The target is a DUF4240 domain-containing protein from Streptomyces, possibly a single domain of it: MEDPMLALEQRADFWDRPDGDWGDGVPEFDITREVRLKANSCYRLGSIALAREDWWFAECWLCGAMEADHPGAWFRFAALICRRGSRVFGGDGPDAYLRYLVEGAAGFGHGDAQRMRPLLEDRAVELPPFTSWEDPYYGPLILSALRSGISR

The starting design is an 80-residue minibinder: MDEEKFVQFLEIFLELMEEFLEYGDEEDLLLIKALIEFVMEYFDIDSPEEVIEKFREMAKELGLDPFDDEDYEDVLEKIQ

Predicted complex (target, then binder):
């Protein structure tokens, strides 16, 4: 049974805690569960690499987690491009790519990204204090980049 | 072999080893396993044992190996 009251914070815990016991009545590993556990490990390794500024590894692991629609990985990949600066990622540039990544994270259930959606449409939004964010470490960086453009 | 990338993997491995051995956090063990599986794929290495052996050899060459044989054997057993 899903637990929607426990919201995005518990979903983030679920993605950050690949424990071996997912509750009663799960007799063996589900292929979907195994994929999610591996995606969560990639997300965490990618996050370690991101903090170390090991850009190639951060990209590799976060992309691997994004392939499984890991919402935190989409969000932290947005943080990756913010930290690397204004380097062009194709014809549309990094600001367009940032918006694409934030919309992707929101679509897969990232609460901070969902709250930022008005900014993707150039609408003002009031956001709660950082202490209530799902990702208080990288959320402020992404917010700043959405409002002001990726730093050069 | 791309030695620069291998050293970067080694550094992450050593950090995870230290954290796991100090605190016993099962989440660090899962991360160690995932890292080793990635290294196996990236360098076309056949087994976790070989990855750990190569990590230990490189760590010793660089003067970075703070762990003893028992530590590595314990982790190797637990990730299989």
């Amino acid at each position: 049974m899903e637990d929607p009251m426990l919201a995005l914070e518990q979903r983030a815990d679920f993605w950050d805690r690949p424990d071996g016991d997912w509750g009663d009545g799960v007799p063996e590993f589900d292929i979907t569960r195994e994929v999610r556990l591996k995606a969560n490990s990639c997300y965490r390794l990618g996050s370690i690499a991101l903090a170390r500024e090991d850009w190639w590894f951060a990209e590799c692991w976060l992309c691997g987690a994004m392939e499984a629609d890991h919402p935190g990985a989409w969000f932290r990949f947005a943080a990756l491009i913010c930290r690397r600066g204004s380097r062009v990622f194709g014809g549309d540039g990094p600001d367009a790519y940032l918006r694409y990544l934030v919309e992707g994270a929101a679509g897969f259930g990232h609460g901070d990204a969902q709250r930022m959606r008005p900014l993707l449409e150039d609408r003002a939004v009031e956001l709660p204090p950082f202490t209530s964010w799902e990702d208080p470490y990288y959320g402020p960086l992404i917010l700043s980049a959405l409002r002001s453009g990726i730093s050069r | 072999m791309d030695e620069e990338k291998f050293v970067q993997f080694l550094e992450i491995f050593l950090e995870l080893m230290e954290e796991f051995l100090e605190y016993g956090d099962e989440e660090d063990l899962l991360l160690i396993k995932a890292l080793i599986e990635f290294v196996m794929e990236y360098f076309d290495i056949d087994s976790p044992e070989e990855v750990i052996e190569k990590f230990r050899e490189m760590a010793k060459e660089l003067g970075l190996d703070p762990f003893d044989d028992e530590d590595y054997e314990d982790v190797l057993e637990k990730i299989q």

The binder lays its first two helices against a largely helical site on the target. There Leu45, Trp56, Phe57 and Trp61 offer a nonpolar surface, flanked by the polar Ser41 and the positively charged Arg44 and Arg52. All structures and effects described here come from computational prediction, and real binding may differ. Each round mutates the working design, the best so far, and is judged against it.

Round 1 makes F38V in binder helix 2, where Phe38 rests against the target's Trp61. Placed in the working design, it is predicted to shift binding very unfavorably. No reliable binding pose emerges. Valine is probably too short to replace the ring, and its branching near the backbone suits a helix poorly.

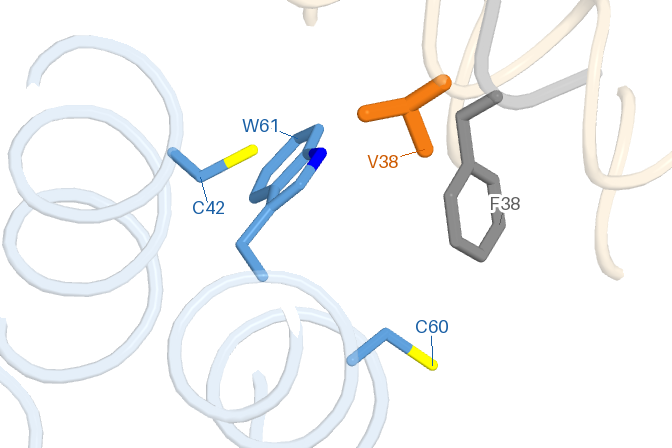
F38V near target Cys42, Cys60 and Trp61, with the old side chain gray, the new one orange and the target's residues blue. Throughout, dashed lines are the polar contacts of just the one model drawn; some don't hold up in repeat predictions, and the text doesn't count them.

Round 2 tries K5Q+F38I. The binder's Lys5, in helix 1, lies on target Trp56 and Phe57, and Phe38 meets Trp61. The predicted binding verdict is much worse, with the pose uncertain. Isoleucine may share valine's shortcomings, although the change at position 5 could also contribute.

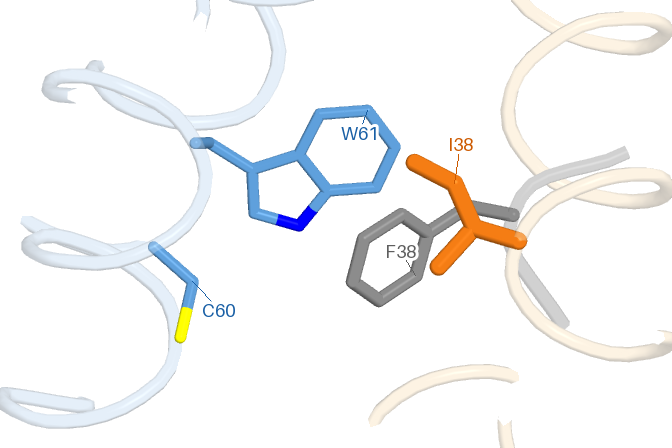
F38I beside target Cys60 and Trp61.

Round 3 combines F38V+Y42F, replacing the helix 2 rings that touch target Trp61 and Trp56, respectively. If these are made, binding is likely to be far poorer. The complex cannot be placed with confidence. F38V already fares this way alone, so removing the tyrosine hydroxyl offers no evident rescue.

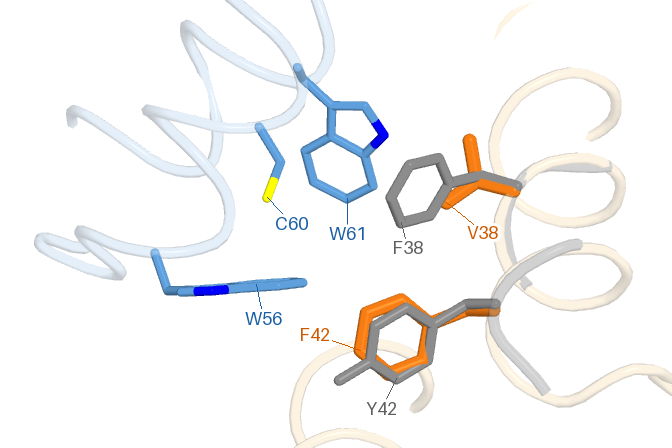
F38V+Y42F laid onto the earlier design's pose, with target Trp56, Cys60 and Trp61.

Round 4 makes E15H+E27I. The binder's Glu15, in helix 1, forms a salt bridge with target Arg52, while Glu27, in helix 2, lies against Arg44 and pairs with its charge. The expected effect on affinity is strongly detrimental, and no dependable pose is found. Removing acids opposite both arginines may cost too much attraction.

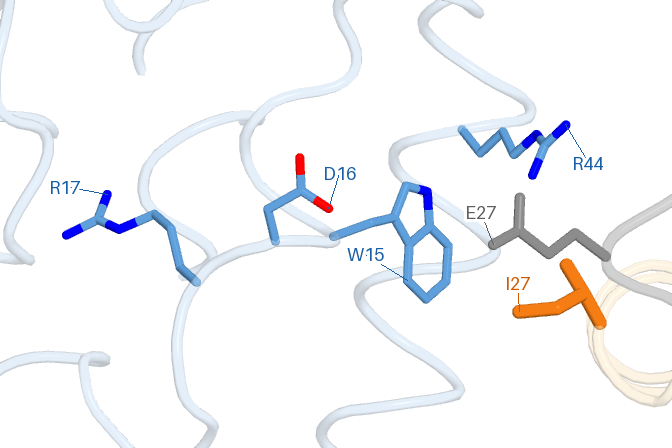
E27I among target Trp15, Asp16, Arg17 and Arg44.

Round 5 introduces E11A+I12V in helix 1. Glu11 makes a salt bridge to target Arg52, and Ile12 nestles against Arg52 and Trp61. In the working design, the pair moves predicted binding sharply in the unfavorable direction. The pose is unresolved. Lost charge, lost nonpolar bulk or both could be responsible.

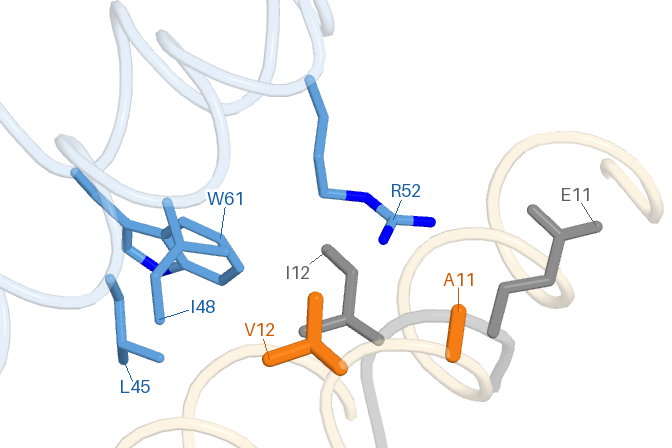
E11A+I12V with target Leu45, Ile48, Arg52 and Trp61.

Round 6 tests L35K, at a helix 2 leucine that contacts target Leu45 and Trp61. The verdict on modelled binding is greatly worsened, with no trustworthy pose. Lysine would bring a charge into nonpolar surroundings, probably giving up water without finding a partner.

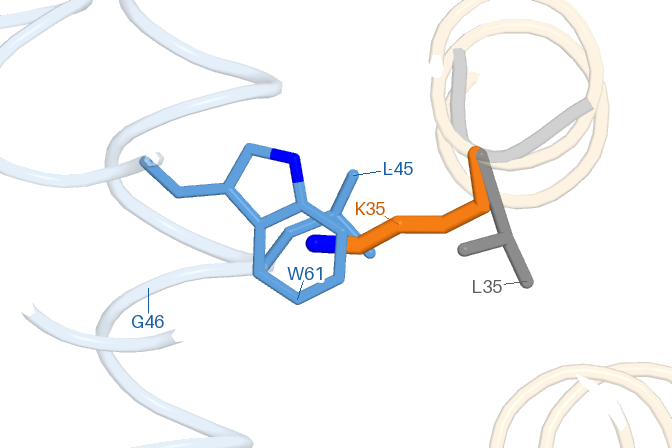
L35K laid onto the earlier design's pose, near target Leu45, Gly46 and Trp61.

Round 7 makes E11K+E27L, replacing the glutamates paired with target Arg52 and Arg44. With these mutations, binding is expected to be much poorer. The binder's placement is in doubt. Lysine may repel Arg52, and leucine cannot pair with the charge of Arg44, but their separate costs are unknown.

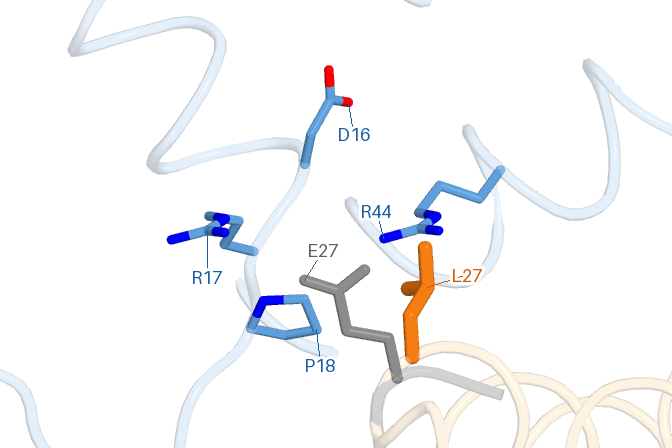
E11K+E27L laid onto the earlier design's pose, showing position 27 with target Asp16, Arg17, Pro18 and Arg44.

Round 8 tries E11W+L30M. Glu11 pairs with target Arg52, whereas Leu30, in helix 2, only grazes Ser41. The predicted effect on affinity is detrimental. No convincing pose is available to explain it, though trading a charged partner of Arg52 for a bulky ring is one plausible cause.

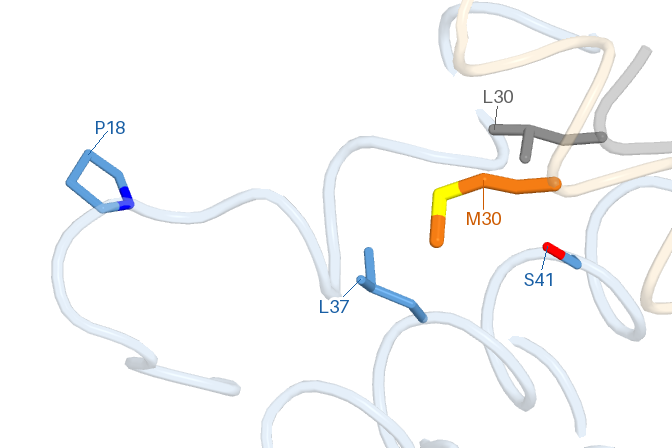
L30M near target Pro18, Leu37 and Ser41.

Round 9 makes E15R alone, at the other glutamate bridging to target Arg52. Placed in the working design, it shifts computed binding very unfavorably. The pose is again unreliable. Setting one arginine opposite another probably turns attraction into repulsion.

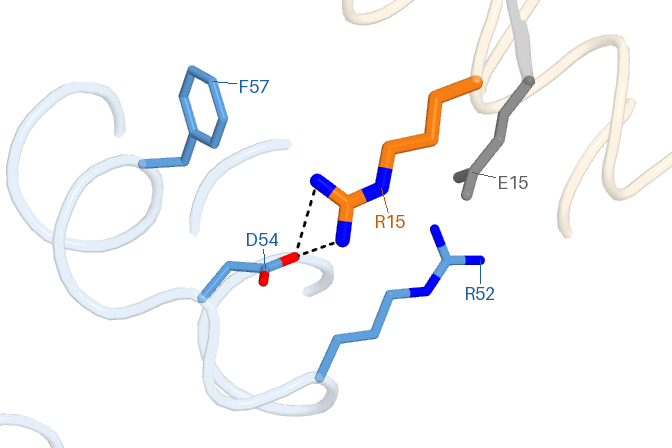
E15R with target Arg52, Asp54 and Phe57.

Round 10 applies the same substitution one helical turn away: E11R, at the glutamate that also pairs with target Arg52. The predicted verdict is worsened binding, though less severely than with E15R. No firm pose results, and repulsion from Arg52 is again the likely reason.

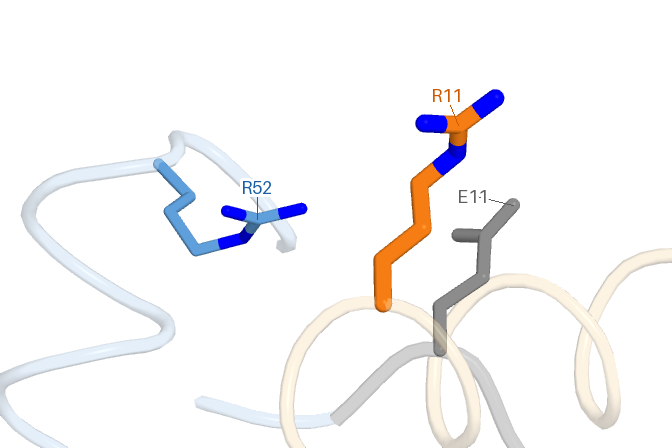
E11R beside target Arg52.

Round 11 combines K5P+L30F. Lys5 lies across target Trp56 and Phe57, and Leu30 brushes Ser41. If both are changed, binding is likely to be poorer. The pose is uncertain. Proline may disturb helix 1, since it lacks a backbone hydrogen bond donor, but the added ring could also be at fault.

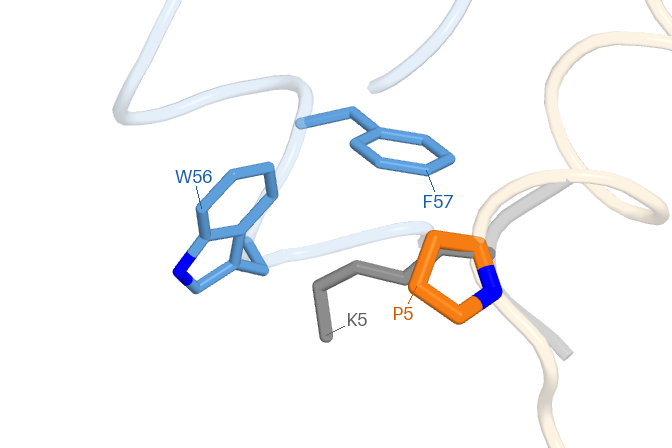
K5P+L30F laid onto the earlier design's pose, showing position 5 with target Trp56 and Phe57.

Round 12 makes L31D+A34V in helix 2. Leu31 contacts target Ser41, Arg44 and Leu45, while Ala34 scarcely reaches Ser41 and Leu45. The expected effect on affinity is strongly beneficial, and this becomes the working design. Asp31 hydrogen bonds to Ser41 and forms a salt bridge with Arg44, and Val34 fits against Ser41 and Leu45. The pair seems to divide the work, with an acid serving the polar residues and valine covering the leucine, although neither is tested alone. Elsewhere, binder Ile12 reaches target Ile48, and Leu30 settles against Leu37 and Ser41. The binder's Lys5 loses Trp56, and Glu27 loses its salt bridge to Arg44.

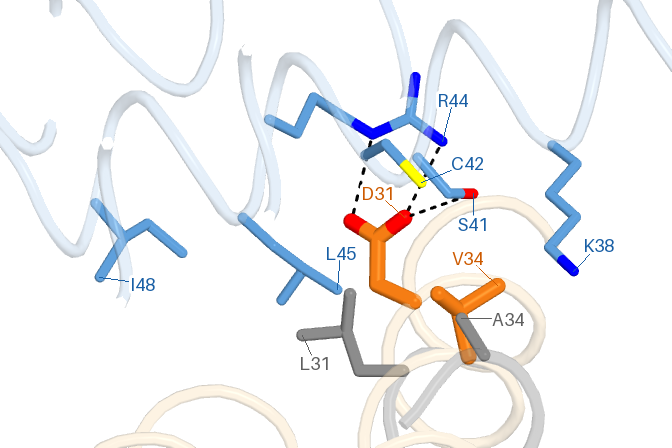
L31D+A34V among target Lys38, Ser41, Cys42, Arg44, Leu45 and Ile48.

Round 13 tests Q8K, at a helix 1 glutamine resting on target Phe57. Placed in the working design, it shifts predicted binding favorably and is carried forward. Lys8 keeps the Phe57 contact and adds a salt bridge to Asp54 in a target loop, while binder Lys5 regains Trp56. Lysine probably suits this spot because its carbon chain can lie on the ring while its charged tip reaches the acid.

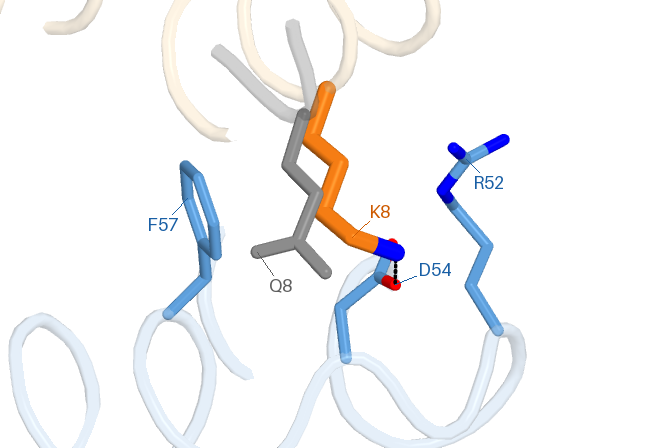
Q8K with target Arg52, Asp54 and Phe57.

Round 14 makes F9L+L30H. Phe9, in helix 1, touches target Phe57 and Trp61, and Leu30 now touches Leu37 and Ser41. The computed binding verdict is improved, and both mutations join the working design. Leu9 retains both aromatic partners, His30 stays against Leu37 while hydrogen bonding to Ser41, and binder Phe38 gains contact with Phe57. The new hydrogen bond may help, as may the room left by a smaller residue at position 9, but the credit cannot be divided.

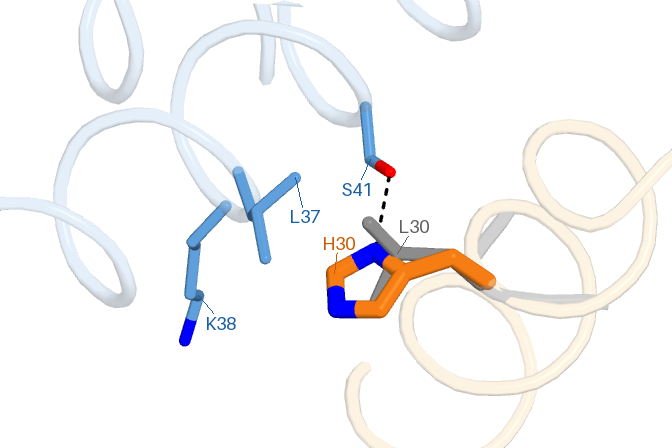
L30H with target Leu37, Lys38 and Ser41, the old binder laid onto the new pose.

Round 15 tries E19K+E27Q. Glu19, in helix 1, has no consistent target contact, while Glu27 lies against target Arg44 and near the like charge of Asp16. If these are made, binding is likely to be comparable, so the working design stays. Lys19 also finds no steady partner. Gln27 touches Pro18 and Arg44, and binder Asp28 picks up a salt bridge to Arg44. The charge at position 27 seems dispensable here, perhaps because neighboring acids serve that arginine.

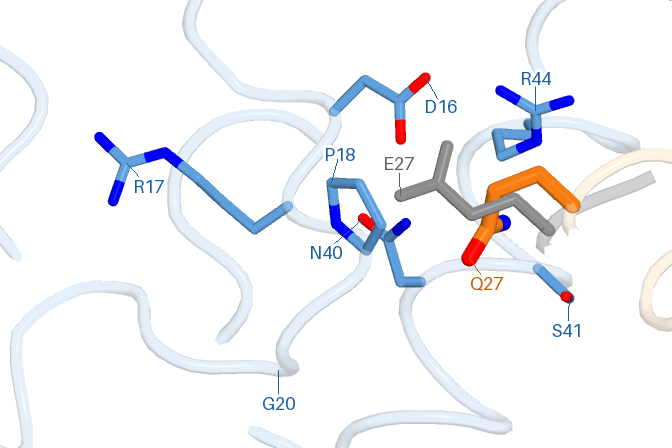
E27Q near target Asp16, Arg17, Pro18 and Arg44.

Round 16 makes L16M+F38M. Leu16, in helix 1, lightly touches target Leu45 and Ile48, whereas Phe38 now contacts Trp56, Phe57, Cys60 and Trp61. The predicted effect on affinity is detrimental. Met16 only skims Ile48, and Met38 keeps Phe57 and Trp61 but loses Trp56 and Cys60. Together with round 1, this suggests that position 38 needs a broad ring, though L16M may share the cost.

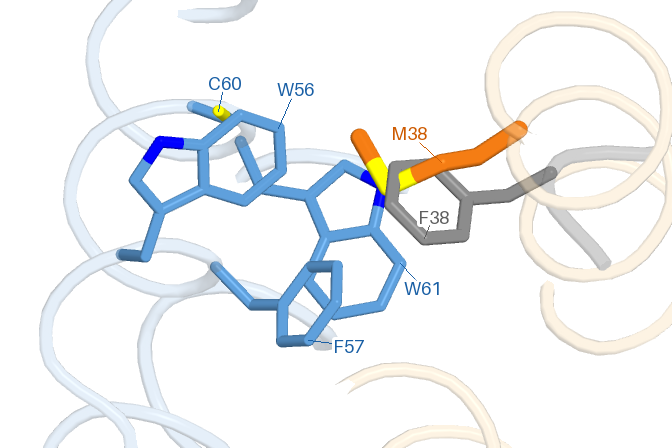
F38M among target Trp56, Phe57, Cys60 and Trp61.

Round 17 tests E15D, shortening an acid that bridges to target Arg52. In the working design, it leaves predicted binding about where it was and is not adopted. Asp15 makes no lasting target contact. This salt bridge therefore appears expendable while Glu11 remains, and the earlier penalty for E15R may owe more to the added positive charge.

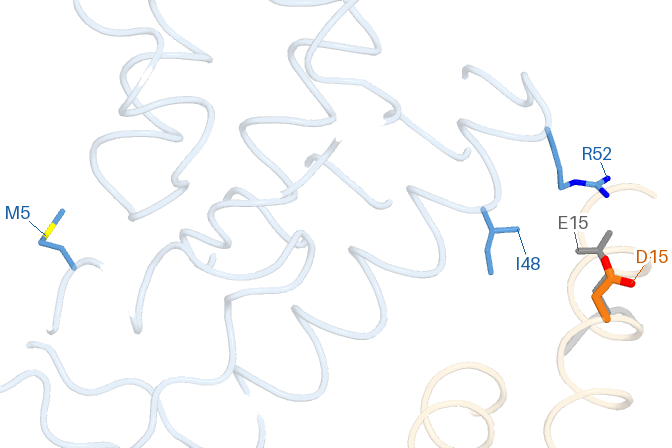
E15D with target Met5, Ile48 and Arg52.

Round 18 combines E11Q+E27D. Glu11 pairs with target Arg52, and Glu27 sits against Arg44, close to Asp16. The verdict on predicted binding is steady, and the working design is unchanged. Gln11 hydrogen bonds to Arg52, Asp27 forms a salt bridge with Arg44, and binder Phe38 loses Cys60. Either these changes are individually minor or they offset one another.

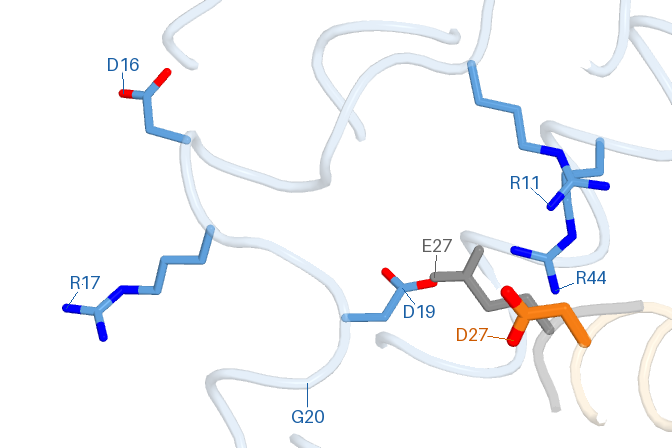
E27D near target Asp16, Arg17 and Arg44.

Round 19 makes L35I, at the leucine touching target Leu45 and Trp61. With this mutation, binding is expected to be poorer. Ile35 keeps both partners, while binder Asp31 gains contact with Leu45 and Ile12 loses Trp61. Moving the branch toward the backbone may disturb the shared fit around Trp61, so nonpolar character alone seems insufficient.

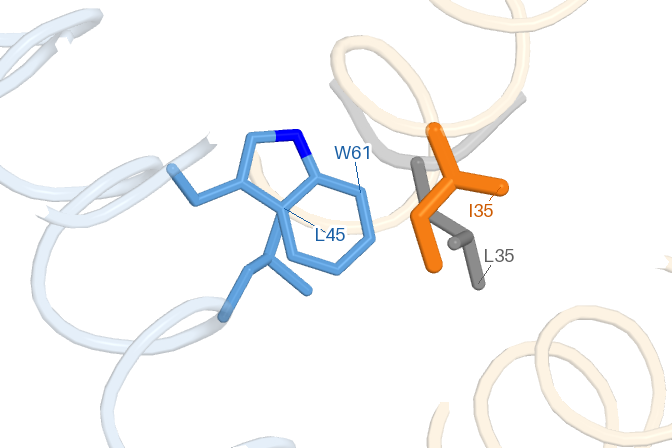
L35I beside target Leu45 and Trp61.

The best design overall is that of round 14, carrying Q8K+F9L+L30H+L31D+A34V. It has a confidently modelled interface and is predicted to bind far better than the start.

Its sequence is: MDEEKFVKLLEIFLELMEEFLEYGDEEDLHDIKVLIEFVMEYFDIDSPEEVIEKFREMAKELGLDPFDDEDYEDVLEKIQ

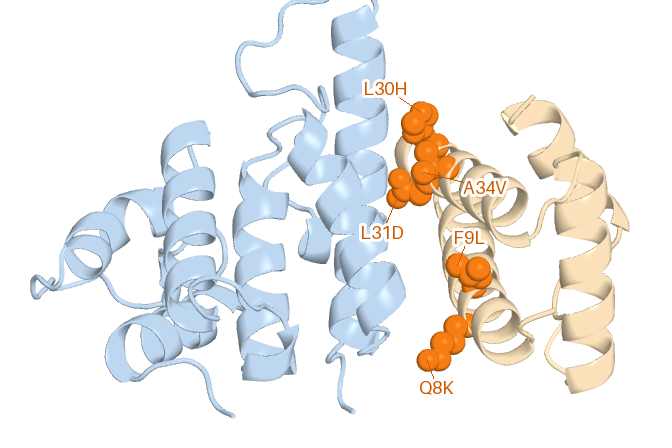
The final complex, with the target pale blue, the binder pale orange and the side chains that differ from the start shown as orange spheres.

For this target, the predictions favor a closely fitted nonpolar center. Binder Phe38 spans the target's Trp56, Phe57, Cys60 and Trp61, and Leu35 meets Leu45 and Trp61. The binder's Leu9, Ile12 and Val34 extend that surface, with Lys5 and Tyr42 lying against Trp56. Smaller, nonaromatic side chains at position 38 are best avoided, as are a charge or a branch near the backbone at position 35.

Around that center, the predictions favor polar side chains matched to the target: lysine at binder position 8 for Asp54, aspartate at 31 for Ser41 and Arg44, and histidine at 30 for Ser41, the latter two supported only in combination with other mutations. Binder positions 11 and 15, facing Arg52, suit acids and should avoid positive charge. Once the rest of the interface is in place, aspartate is tolerated at 15, as are glutamine at 11 and glutamine or aspartate at 27 in the pairs tested.